# Fitting an antibody to the acidic edge of an acylphosphatase

An exposed, acidic β-strand poses an awkward chemical problem. Its backbone offers hydrogen bonds, but its carboxylates are comfortable in water, and a binder that covers them has to replace the partners it displaces. Our target, an acylphosphatase from the Patescibacteria group, presents such a strand beside a largely polar helix.

The target sequence is: MVQQRLEATISGRVQMVMYRDFVQRYARKLGIAGWVQNNDDGTVTVVAVGDPETLKKFEFQLQKGSVGSRVDDVEASYSETKQAEKFYGFEIRF

The starting binder is an antibody Fv: VH: QVQLQQPGAELVKPGASVKLSCKASGYNGLFYYFNWVKQRPGQGLEWIGNVLLVNGDTNYNEKFKNKATLTVDTSSSTAYMQLSSLTSDDSAFYYCVRESNKVLHYWGQGTLVTVSA VL: EIVMTQAAPSVPVTPGESVSISCRSSKSLQDSDGDNYLNWFLQRPGQSPQLLIYRASTRFSGVPDRFSGSGSETAFTLRTSRVEAEDVGVYYCMQSLELPLTFGSGTKLELK

In silico complex, binder last:
Amino acid sequence: MVQQRLEATISGRVQMVMYRDFVQRYARKLGIAGWVQNNDDGTVTVVAVGDPETLKKFEFQLQKGSVGSRVDDVEASYSETKQAEKFYGFEIRF
Amino acid sequence: QVQLQQPGAELVKPGASVKLSCKASGYNGLFYYFNWVKQRPGQGLEWIGNVLLVNGDTNYNEKFKNKATLTVDTSSSTAYMQLSSLTSDDSAFYYCVRESNKVLHYWGQGTLVTVSA
Amino acid sequence: EIVMTQAAPSVPVTPGESVSISCRSSKSLQDSDGDNYLNWFLQRPGQSPQLLIYRASTRFSGVPDRFSGSGSETAFTLRTSRVEAEDVGVYYCMQSLELPLTFGSGTKLELK
């Protein structure tokens, strides 16, 4: 099974609205490893590793967002996995 | 940053068709629309329609549904607009615009289409 | 189809002045969540339009903080304080509440 790496920056009203919790819950449901983190400029960064079709479903969920959120954009990039990059489950980073 | 690349100009004859391209670079996500906007020289802006990159779903302004055909090549993040049965009224700048969540974030530099005999 | 009206076709300004540009819609642009789907663009001479403000008052990334948007429902204002030479061009409002997307006719900001 070929894995890919998804990196995304999410903008909008996406902090303090349980967005990172939403992302973690869906990543775990889909079996995706990686992390999500709030940025100082009000955006959120997500890094995820999984198979291409699963990452496509995950990108859709990033656009949808948590109930209290308003997602204005998701700037996503798919790339090859990084040699030294390994994740244990899906974490919220602070 | 997202960049949208469009050819600068197209010279075409009346009655012909032209296919305009718009290639997105910088990010290669799948869940955004390409919008197309017409601007005659020195005039205002008209929305033509949009197309969703992931699956090619389209929405058309009724005014343009028999003039424009919108398609995408998902693997290359490239949108196309074919304009048919060209007349002098179709001479204009045509912009592609990346949209997510009803926000038109990034605009291409436009293609000037000139229809002349 | 929602009609967008920019009553002033041009506004003359002196650099350093504050100016306001108005836009009205024929229908409320507010959705059930209270968001107003009104956007502002600047088209500088010889360039494509660029986004300044979306959702009536949210400044797009990289847009100087001298630009601000206000208003709700059917009446909206774009304000720019301490106008600079690079702010000259045509300002368009646009509604993105429903299709077809529709633009105002534009307001040209000119140095006097």
């Amino acid at each position: 099974m070929v894995q890919q790496r998804l990196e995304a920056t999410i903008s909008g009203r996406v902090q303090m609205v349980m967005y990172r919790d939403f992302v973690q819950r869906y990543a775990r449901k889909l079996g995706i490893a990686g992390w999500v983190q709030n940025n100082d400029d009000g955006t959120v960064t997500v890094v995820a590793v999984g198979d291409p079709e699963t990452l496509k479903k995950f990108e859709f969920q990033l656009q949808k967002g948590s109930v209290g959120s308003r997602v204005d954009d998701v700037e996503a990039s798919y790339s090859e996995t990084k040699q030294a990059e390994k994740f244990y489950g899906f974490e919220i980073r602070f | 940053q997202v960049q949208l690349q469009q050819p600068g100009a197209e010279l075409v004859k009346p009655g012909a068709s032209v296919k305009l391209s718009c290639k997105a670079s910088g990010y290669n996500g799948l869940f955004y629309y390409f919008n197309w906007v017409k601007q005659r020289p020195g005039q205002g802006l008209e929305w033509i329609g949009n197309v969703l990159l992931v699956n090619g779903d389209t929405n058309y302004n009724e005014k343009f549904k028999n003039k424009a055909t919108l398609t995408v090549d998902t693997s290359s993040s490239t949108a196309y607009m074919q304009l048919s049965s060209l007349t002098s009224d179709d001479s204009a700048f045509y912009y592609c615009v990346r949209e997510s969540n009803k926000v038109l974030h990034y605009w291409g530099q436009g293609t000037l289409v000139t229809v002349s005999a | 189809e929602i009609v967008m009206t920019q009553a002033a076709p041009s506004v003359p300004v002196t650099p350093g002045e504050s100016v306001s540009i108005s836009c009205r819609s024929s229908k409320s642009l507010q959705d059930s969540d209270g968001d107003n789907y009104l956007n502002w663009f600047l088209q500088r001479p010889g360039q494509s339009p660029q986004l300044l403000i979306y959702r009536a008052s949210t400044r797009f990334s990289g847009v100087p903080d001298r630009f601000s948007g206000s208003g709700s429902e059917t009446a909206f204002t774009l304000r720019t304080s301490r106008v600079e030479a690079e702010d000259v061009g045509v300002y368009y409002c646009m509604q993105s509440l429903e299709l077809p997307l529709t633009f105002g006719s534009g307001t040209k900001l000119e140095l006097k």

HC and LC mark the antibody's heavy and light chains, each numbered sequentially. The target site runs from Arg70 in a loop, along the strand from Val71 to Tyr78, and across to Lys56, Glu59, Phe60 and Gln63 on the helix.

All structures and binding effects here are computed estimates that experiments would need to confirm. Each mutant is built on, and compared with, the current lead, meaning the best design so far.

## 1. HC Phe31Lys

What affinity change is expected for HC Phe31Lys? A large decrease.

HC Phe31, in CDR-H1, rests against target Lys56, Glu59, Phe60 and Gln63, while its backbone hydrogen-bonds to Glu59 and Gln63. The lysine mutant has no reliably modelled binding arrangement. It probably suffers both from losing the ring's broad surface and from bringing a positive charge near target Lys56.

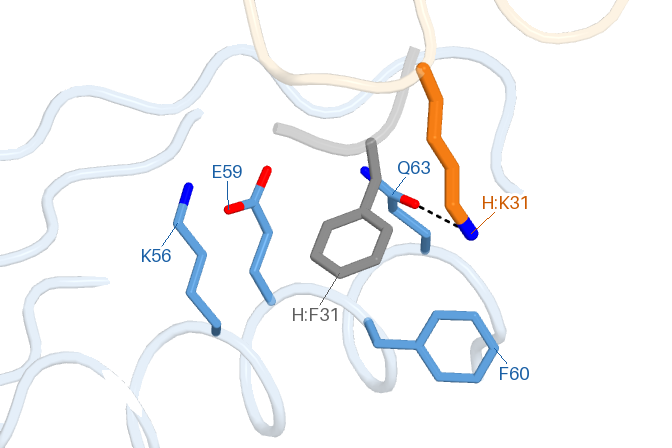
HC Phe31Lys beside target Lys56, Glu59, Phe60 and Gln63, with the old side chain gray, the new one orange and target residues blue. These views use one predicted model apiece and draw its polar contacts as dashes; only those that persist from model to model count as bonds in the text.

## 2. HC Phe31Ala

Say we engineer HC Phe31Ala into the binder: gain, loss or no real change? A predicted loss.

Again the complex cannot be modelled with confidence. Alanine removes the ring without adding a charge, which suggests that the ring's fit against the helix matters in itself. Lysine's charge may explain its heavier penalty.

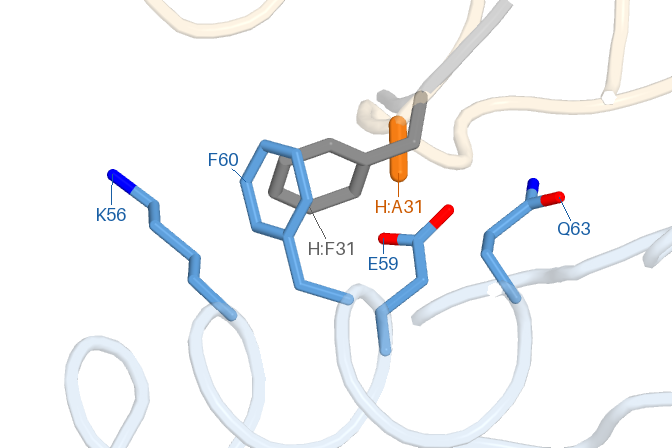
HC Phe31Ala with target Lys56, Glu59, Phe60 and Gln63.

## 3. HC Ser100Arg

Is predicted binding worse or better with HC Ser100Arg? Much worse.

In CDR-H3, HC Ser100 hydrogen-bonds to target Gln63 and Asp73. Arginine could in principle pair with the aspartate, but no dependable pose emerges. The likely trouble is size, since serine sits close against the target where a long side chain may have no room.

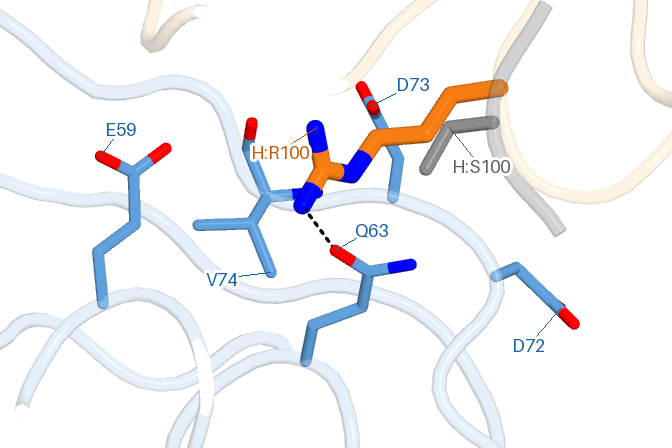
HC Ser100Arg with target Glu59, Gln63, Asp72, Asp73 and Val74.

## 4. HC Tyr33Thr

Is HC Tyr33Thr a gain, a loss or neutral for binding? A predicted gain.

Neither tyrosine nor threonine at this CDR-H1 position touches the target consistently, so contacts do not explain the result. A smaller, β-branched residue might help the loop settle. This mutant becomes the current lead.

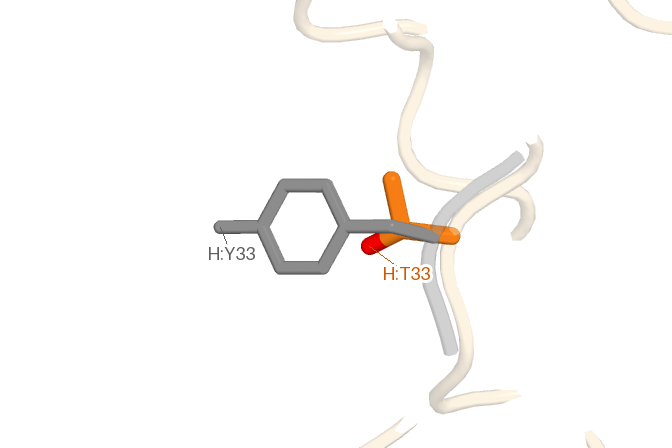
HC Tyr33Thr, with no target residue near enough to draw.

## 5. HC Val103Ile

Can HC Val103Ile be regarded as beneficial for engaging the target? Yes, according to the prediction.

Valine at this CDR-H3 position makes no lasting contact, whereas isoleucine reaches target Asp72. Nearby, HC Asn101 gains a hydrogen bond to the Asp72 backbone. The extra carbon seems to tighten the fit while preserving valine's branched shape. Ile103 joins Thr33 in the current lead.

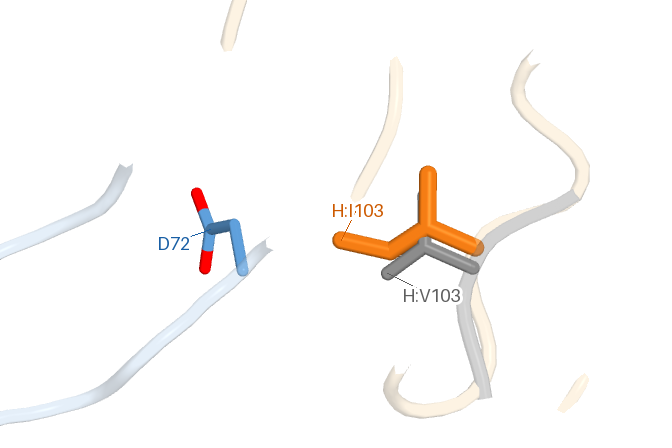
HC Val103Ile next to target Asp72.

## 6. HC Asn101Tyr

Does HC Asn101Tyr weaken or strengthen the binder's grip? It is predicted to weaken it.

HC Asn101 hydrogen-bonds to target Gln63 and to the backbone of Val71 and Asp72. Tyrosine spreads over all of these and Asp73, and bonds to Gln63, but gives up the hydrogen bonds to the strand. A compact amide that satisfies the exposed backbone appears to be worth more than broader coverage.

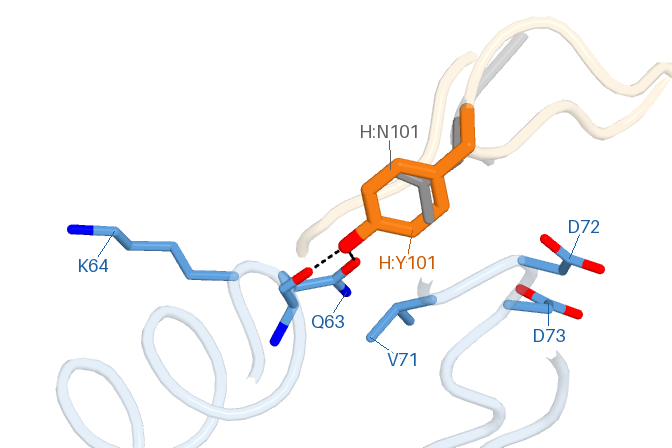
HC Asn101Tyr with target Gln63, Lys64, Val71, Asp72 and Asp73.

## 7. LC Arg55His

How is affinity expected to change with LC Arg55His? Hardly at all.

LC Arg55, in CDR-L2, forms a salt bridge with target Asp72 but also lies against the like-charged Arg70. Histidine keeps the Arg70 contact and loses the bridge, and HC Asn101 loses its bond to the Asp72 backbone. Relief from repulsion may offset those losses. The current lead keeps arginine.

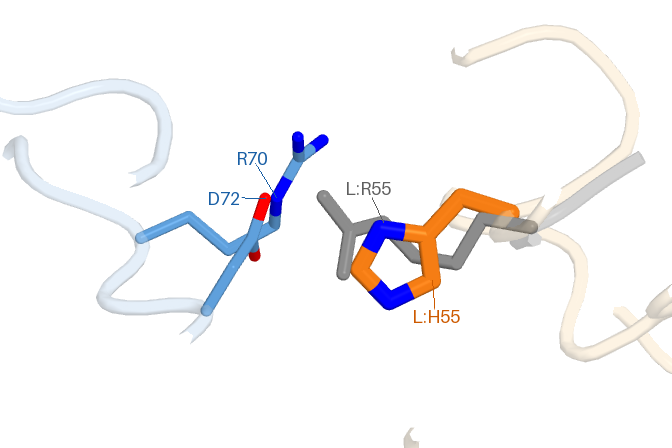
LC Arg55His with target Arg70 and Asp72.

## 8. LC Asp35Glu/Arg55Asp

Suppose we introduce LC Asp35Glu/Arg55Asp: does binding gain, lose or hold steady? It takes a large predicted loss.

LC Asp35, in CDR-L1, forms a salt bridge with target Arg70 that the longer glutamate does not maintain. At LC position 55, aspartate turns attraction to target Asp72 into a like-charge encounter. The bond from HC Asn101 to the Asp72 backbone also goes. Disrupted charge pairing is a plausible cause, though neither mutation's share is isolated.

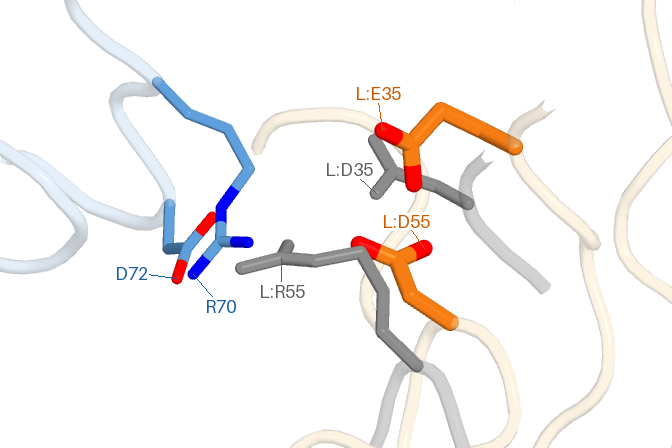
LC Asp35Glu/Arg55Asp with target Arg70 and Asp72.

## 9. LC Arg55Ser

Is the hold on the target looser or tighter with LC Arg55Ser? Looser, in the model.

Serine loses arginine's contacts with target Arg70 and Asp72. The bridge from LC Asp35 to Arg70 disappears too, as does the bond from HC Asn101 to the Asp72 backbone. Since histidine is tolerated, this position may need enough bulk to hold Arg70 in place more than it needs a positive charge.

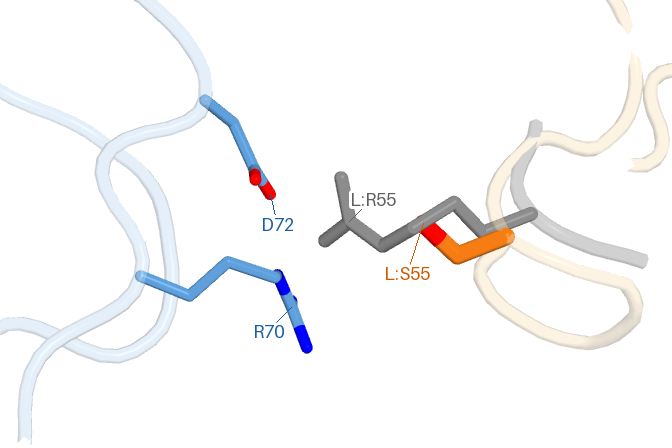
LC Arg55Ser with target Arg70 and Asp72.

## 10. HC His105Phe/LC Gln30Leu

Should we call HC His105Phe/LC Gln30Leu a gain, a loss or neutral? A computed loss.

HC His105, in CDR-H3, leans on target Asp73, a contact phenylalanine does not keep. HC Leu104 now meets Asp72 and Asp73, HC Asn101 eases off Asp72, and HC Tyr106 switches its hydrogen bond from Glu75 to Asp73. LC position 30, in CDR-L1, has no persistent contact either way. A polar ring may suit this acidic patch better, but the LC mutation could also contribute.

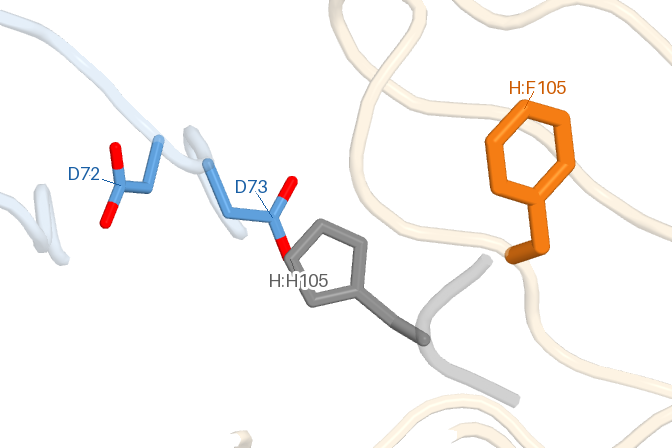
HC His105Phe with target Asp72 and Asp73.

## 11. HC Asn28Leu

Does HC Asn28Leu benefit target engagement? No, it is predicted to be detrimental.

In the current lead, HC Asn28 of CDR-H1 pairs its backbone with target Ala76, touches Ser77 and Tyr78, and hydrogen-bonds to the Tyr78 backbone. Leucine retains only the Ala76 pairing. HC Tyr27, Leu30 and Tyr106 pick up contacts, but HC Phe31 loses its backbone bond to target Gln63. A greasy side chain seems poorly suited to this polar strand edge.

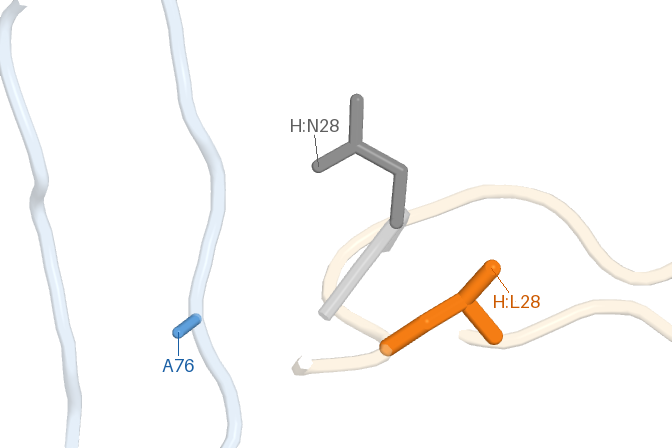
HC Asn28Leu near target Ala76, with the old binder laid onto the new pose.

## 12. HC Tyr27His/Asn28Val

Is the grip stronger or weaker with HC Tyr27His/Asn28Val? Weaker, by prediction.

HC His27 keeps tyrosine's contacts with target Glu75 and Ala76, adding a Ser77 contact and a backbone bond to Ala76. HC Val28, like leucine, holds only its Ala76 pairing. Smaller gains around target Glu59 and Glu75 evidently do not compensate. The result fits a preference for asparagine, although the mutations' effects cannot be separated.

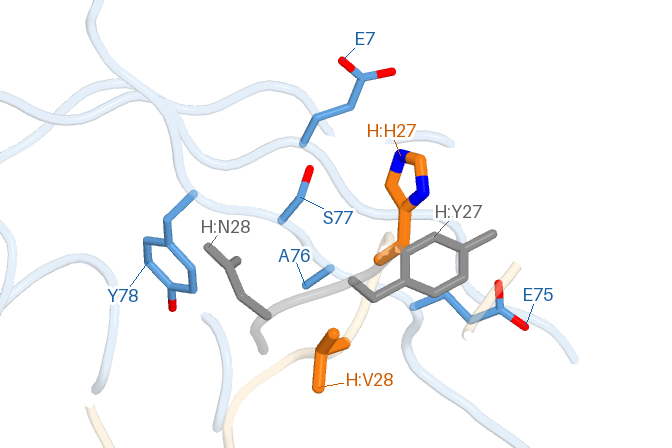
HC Tyr27His/Asn28Val with target Glu7, Glu75, Ala76, Ser77 and Tyr78.

## 13. HC Gly29Glu

What change in affinity should we expect from HC Gly29Glu? A steep drop.

HC Gly29 forms a backbone hydrogen bond with target Ala76, holding CDR-H1 close to the strand. With glutamate, the binder's placement becomes uncertain. The new side chain probably crowds that approach, brings an acid near target Glu59 and Glu75, or restricts a bend that glycine allows.

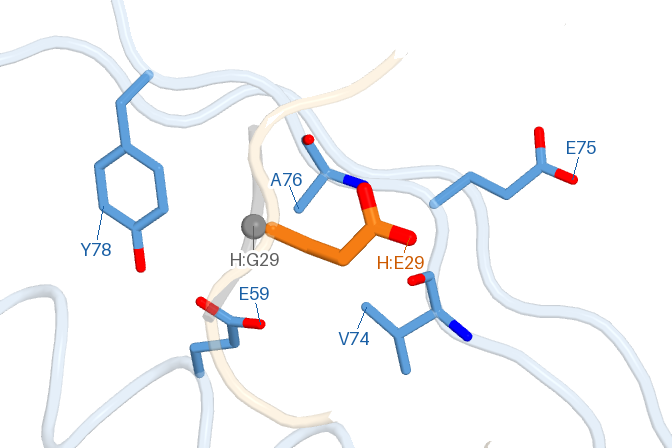
HC Gly29Glu with target Glu59, Val74, Glu75, Ala76 and Tyr78.

## 14. HC Tyr32Phe/Leu53Arg

Say we build HC Tyr32Phe/Leu53Arg: gain, loss or no real change? A modelled gain.

Neither position, in CDR-H1 and CDR-H2 respectively, holds a contact with the target before or after. Instead, HC Tyr27 gains a backbone bond to target Ala76 and a Ser77 contact, and HC Leu30 settles against Glu59. HC Asn28 loses its Ser77 contact and its bond to the Tyr78 backbone, so those appear dispensable here.

Similar shifts accompany mutant 12, so contacts alone do not explain the gain. Loop shape or added positive charge near an acidic site might, but neither mutation can be credited alone. Both enter the current lead.

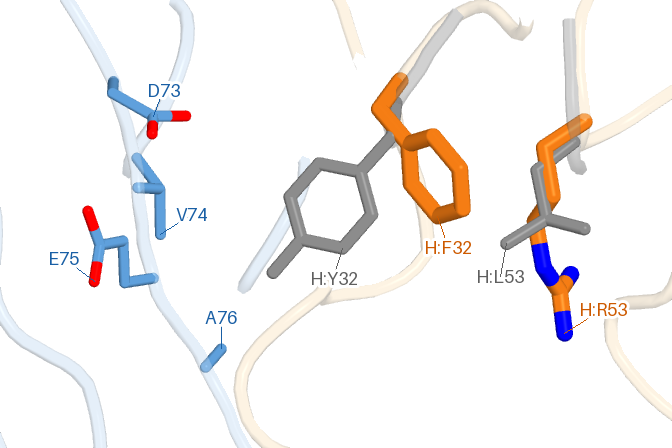
HC Tyr32Phe/Leu53Arg with target Asp73, Val74, Glu75 and Ala76.

## 15. HC Tyr27Arg/Ser100Ala

Is binding expected to be worse or better with HC Tyr27Arg/Ser100Ala? Worse.

HC Arg27 keeps the backbone pairing with target Ala76 and adds hydrogen bonds to Thr9 and the Glu75 backbone, but lacks tyrosine's snug contact with Ala76 and Ser77. HC Ala100 loses serine's hydrogen bond to target Asp73 and only grazes Asp72 and Asp73. Losing either the ring or the hydroxyl could account for the decline.

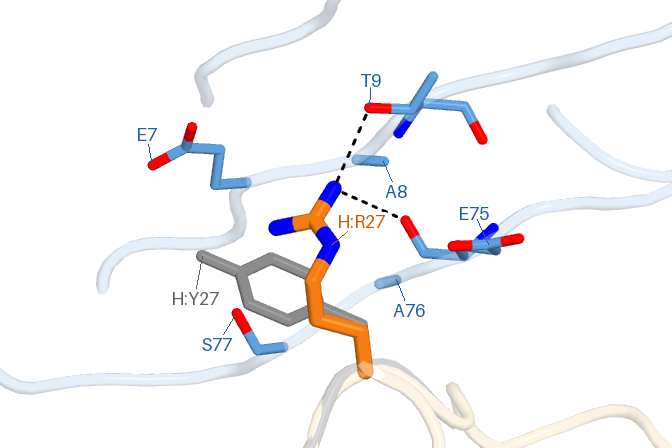
HC Tyr27Arg with target Glu7, Ala8, Thr9, Glu75, Ala76 and Ser77.

## What this target wants

The best design is mutant 14, carrying HC Tyr32Phe/Tyr33Thr/Leu53Arg/Val103Ile. It is predicted to bind far better than the starting antibody, with a confidently modelled interface.

Its sequence is: VH: QVQLQQPGAELVKPGASVKLSCKASGYNGLFFTFNWVKQRPGQGLEWIGNVLRVNGDTNYNEKFKNKATLTVDTSSSTAYMQLSSLTSDDSAFYYCVRESNKILHYWGQGTLVTVSA VL: EIVMTQAAPSVPVTPGESVSISCRSSKSLQDSDGDNYLNWFLQRPGQSPQLLIYRASTRFSGVPDRFSGSGSETAFTLRTSRVEAEDVGVYYCMQSLELPLTFGSGTKLELK

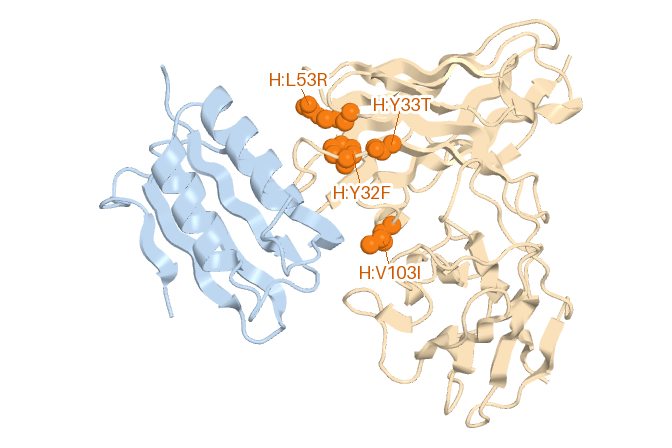
The final complex, with the target pale blue, the binder pale orange and side chains that differ from the start as orange spheres.

In CDR-H1, the predictions favor backbone pairing between HC residues 27 to 29 and target Ala76, with glycine at 29, asparagine at 28 and, less certainly, tyrosine at 27. HC Phe31 supplies a broad aromatic surface against the helix.

In CDR-H3, they favor compact polar side chains: HC Ser100 for target Asp73 and HC Asn101 for the backbone of Val71 and Asp72, with HC Ile103 reaching Asp72. HC Arg98, His105 and Tyr106 and LC Tyr54 also engage the strand's acids, though none is tested alone. Around target Arg70, the preferred arrangement is LC Asp35 with a sizeable residue, arginine or histidine, at LC 55.

The predictions argue against removing the ring at HC 31, enlarging HC 29, 100 or 101, making HC 28 greasy, or placing a small or acidic residue at LC 55. The favored changes leave those anchors in place, extending one side chain slightly and adjusting residues just behind the contact surface.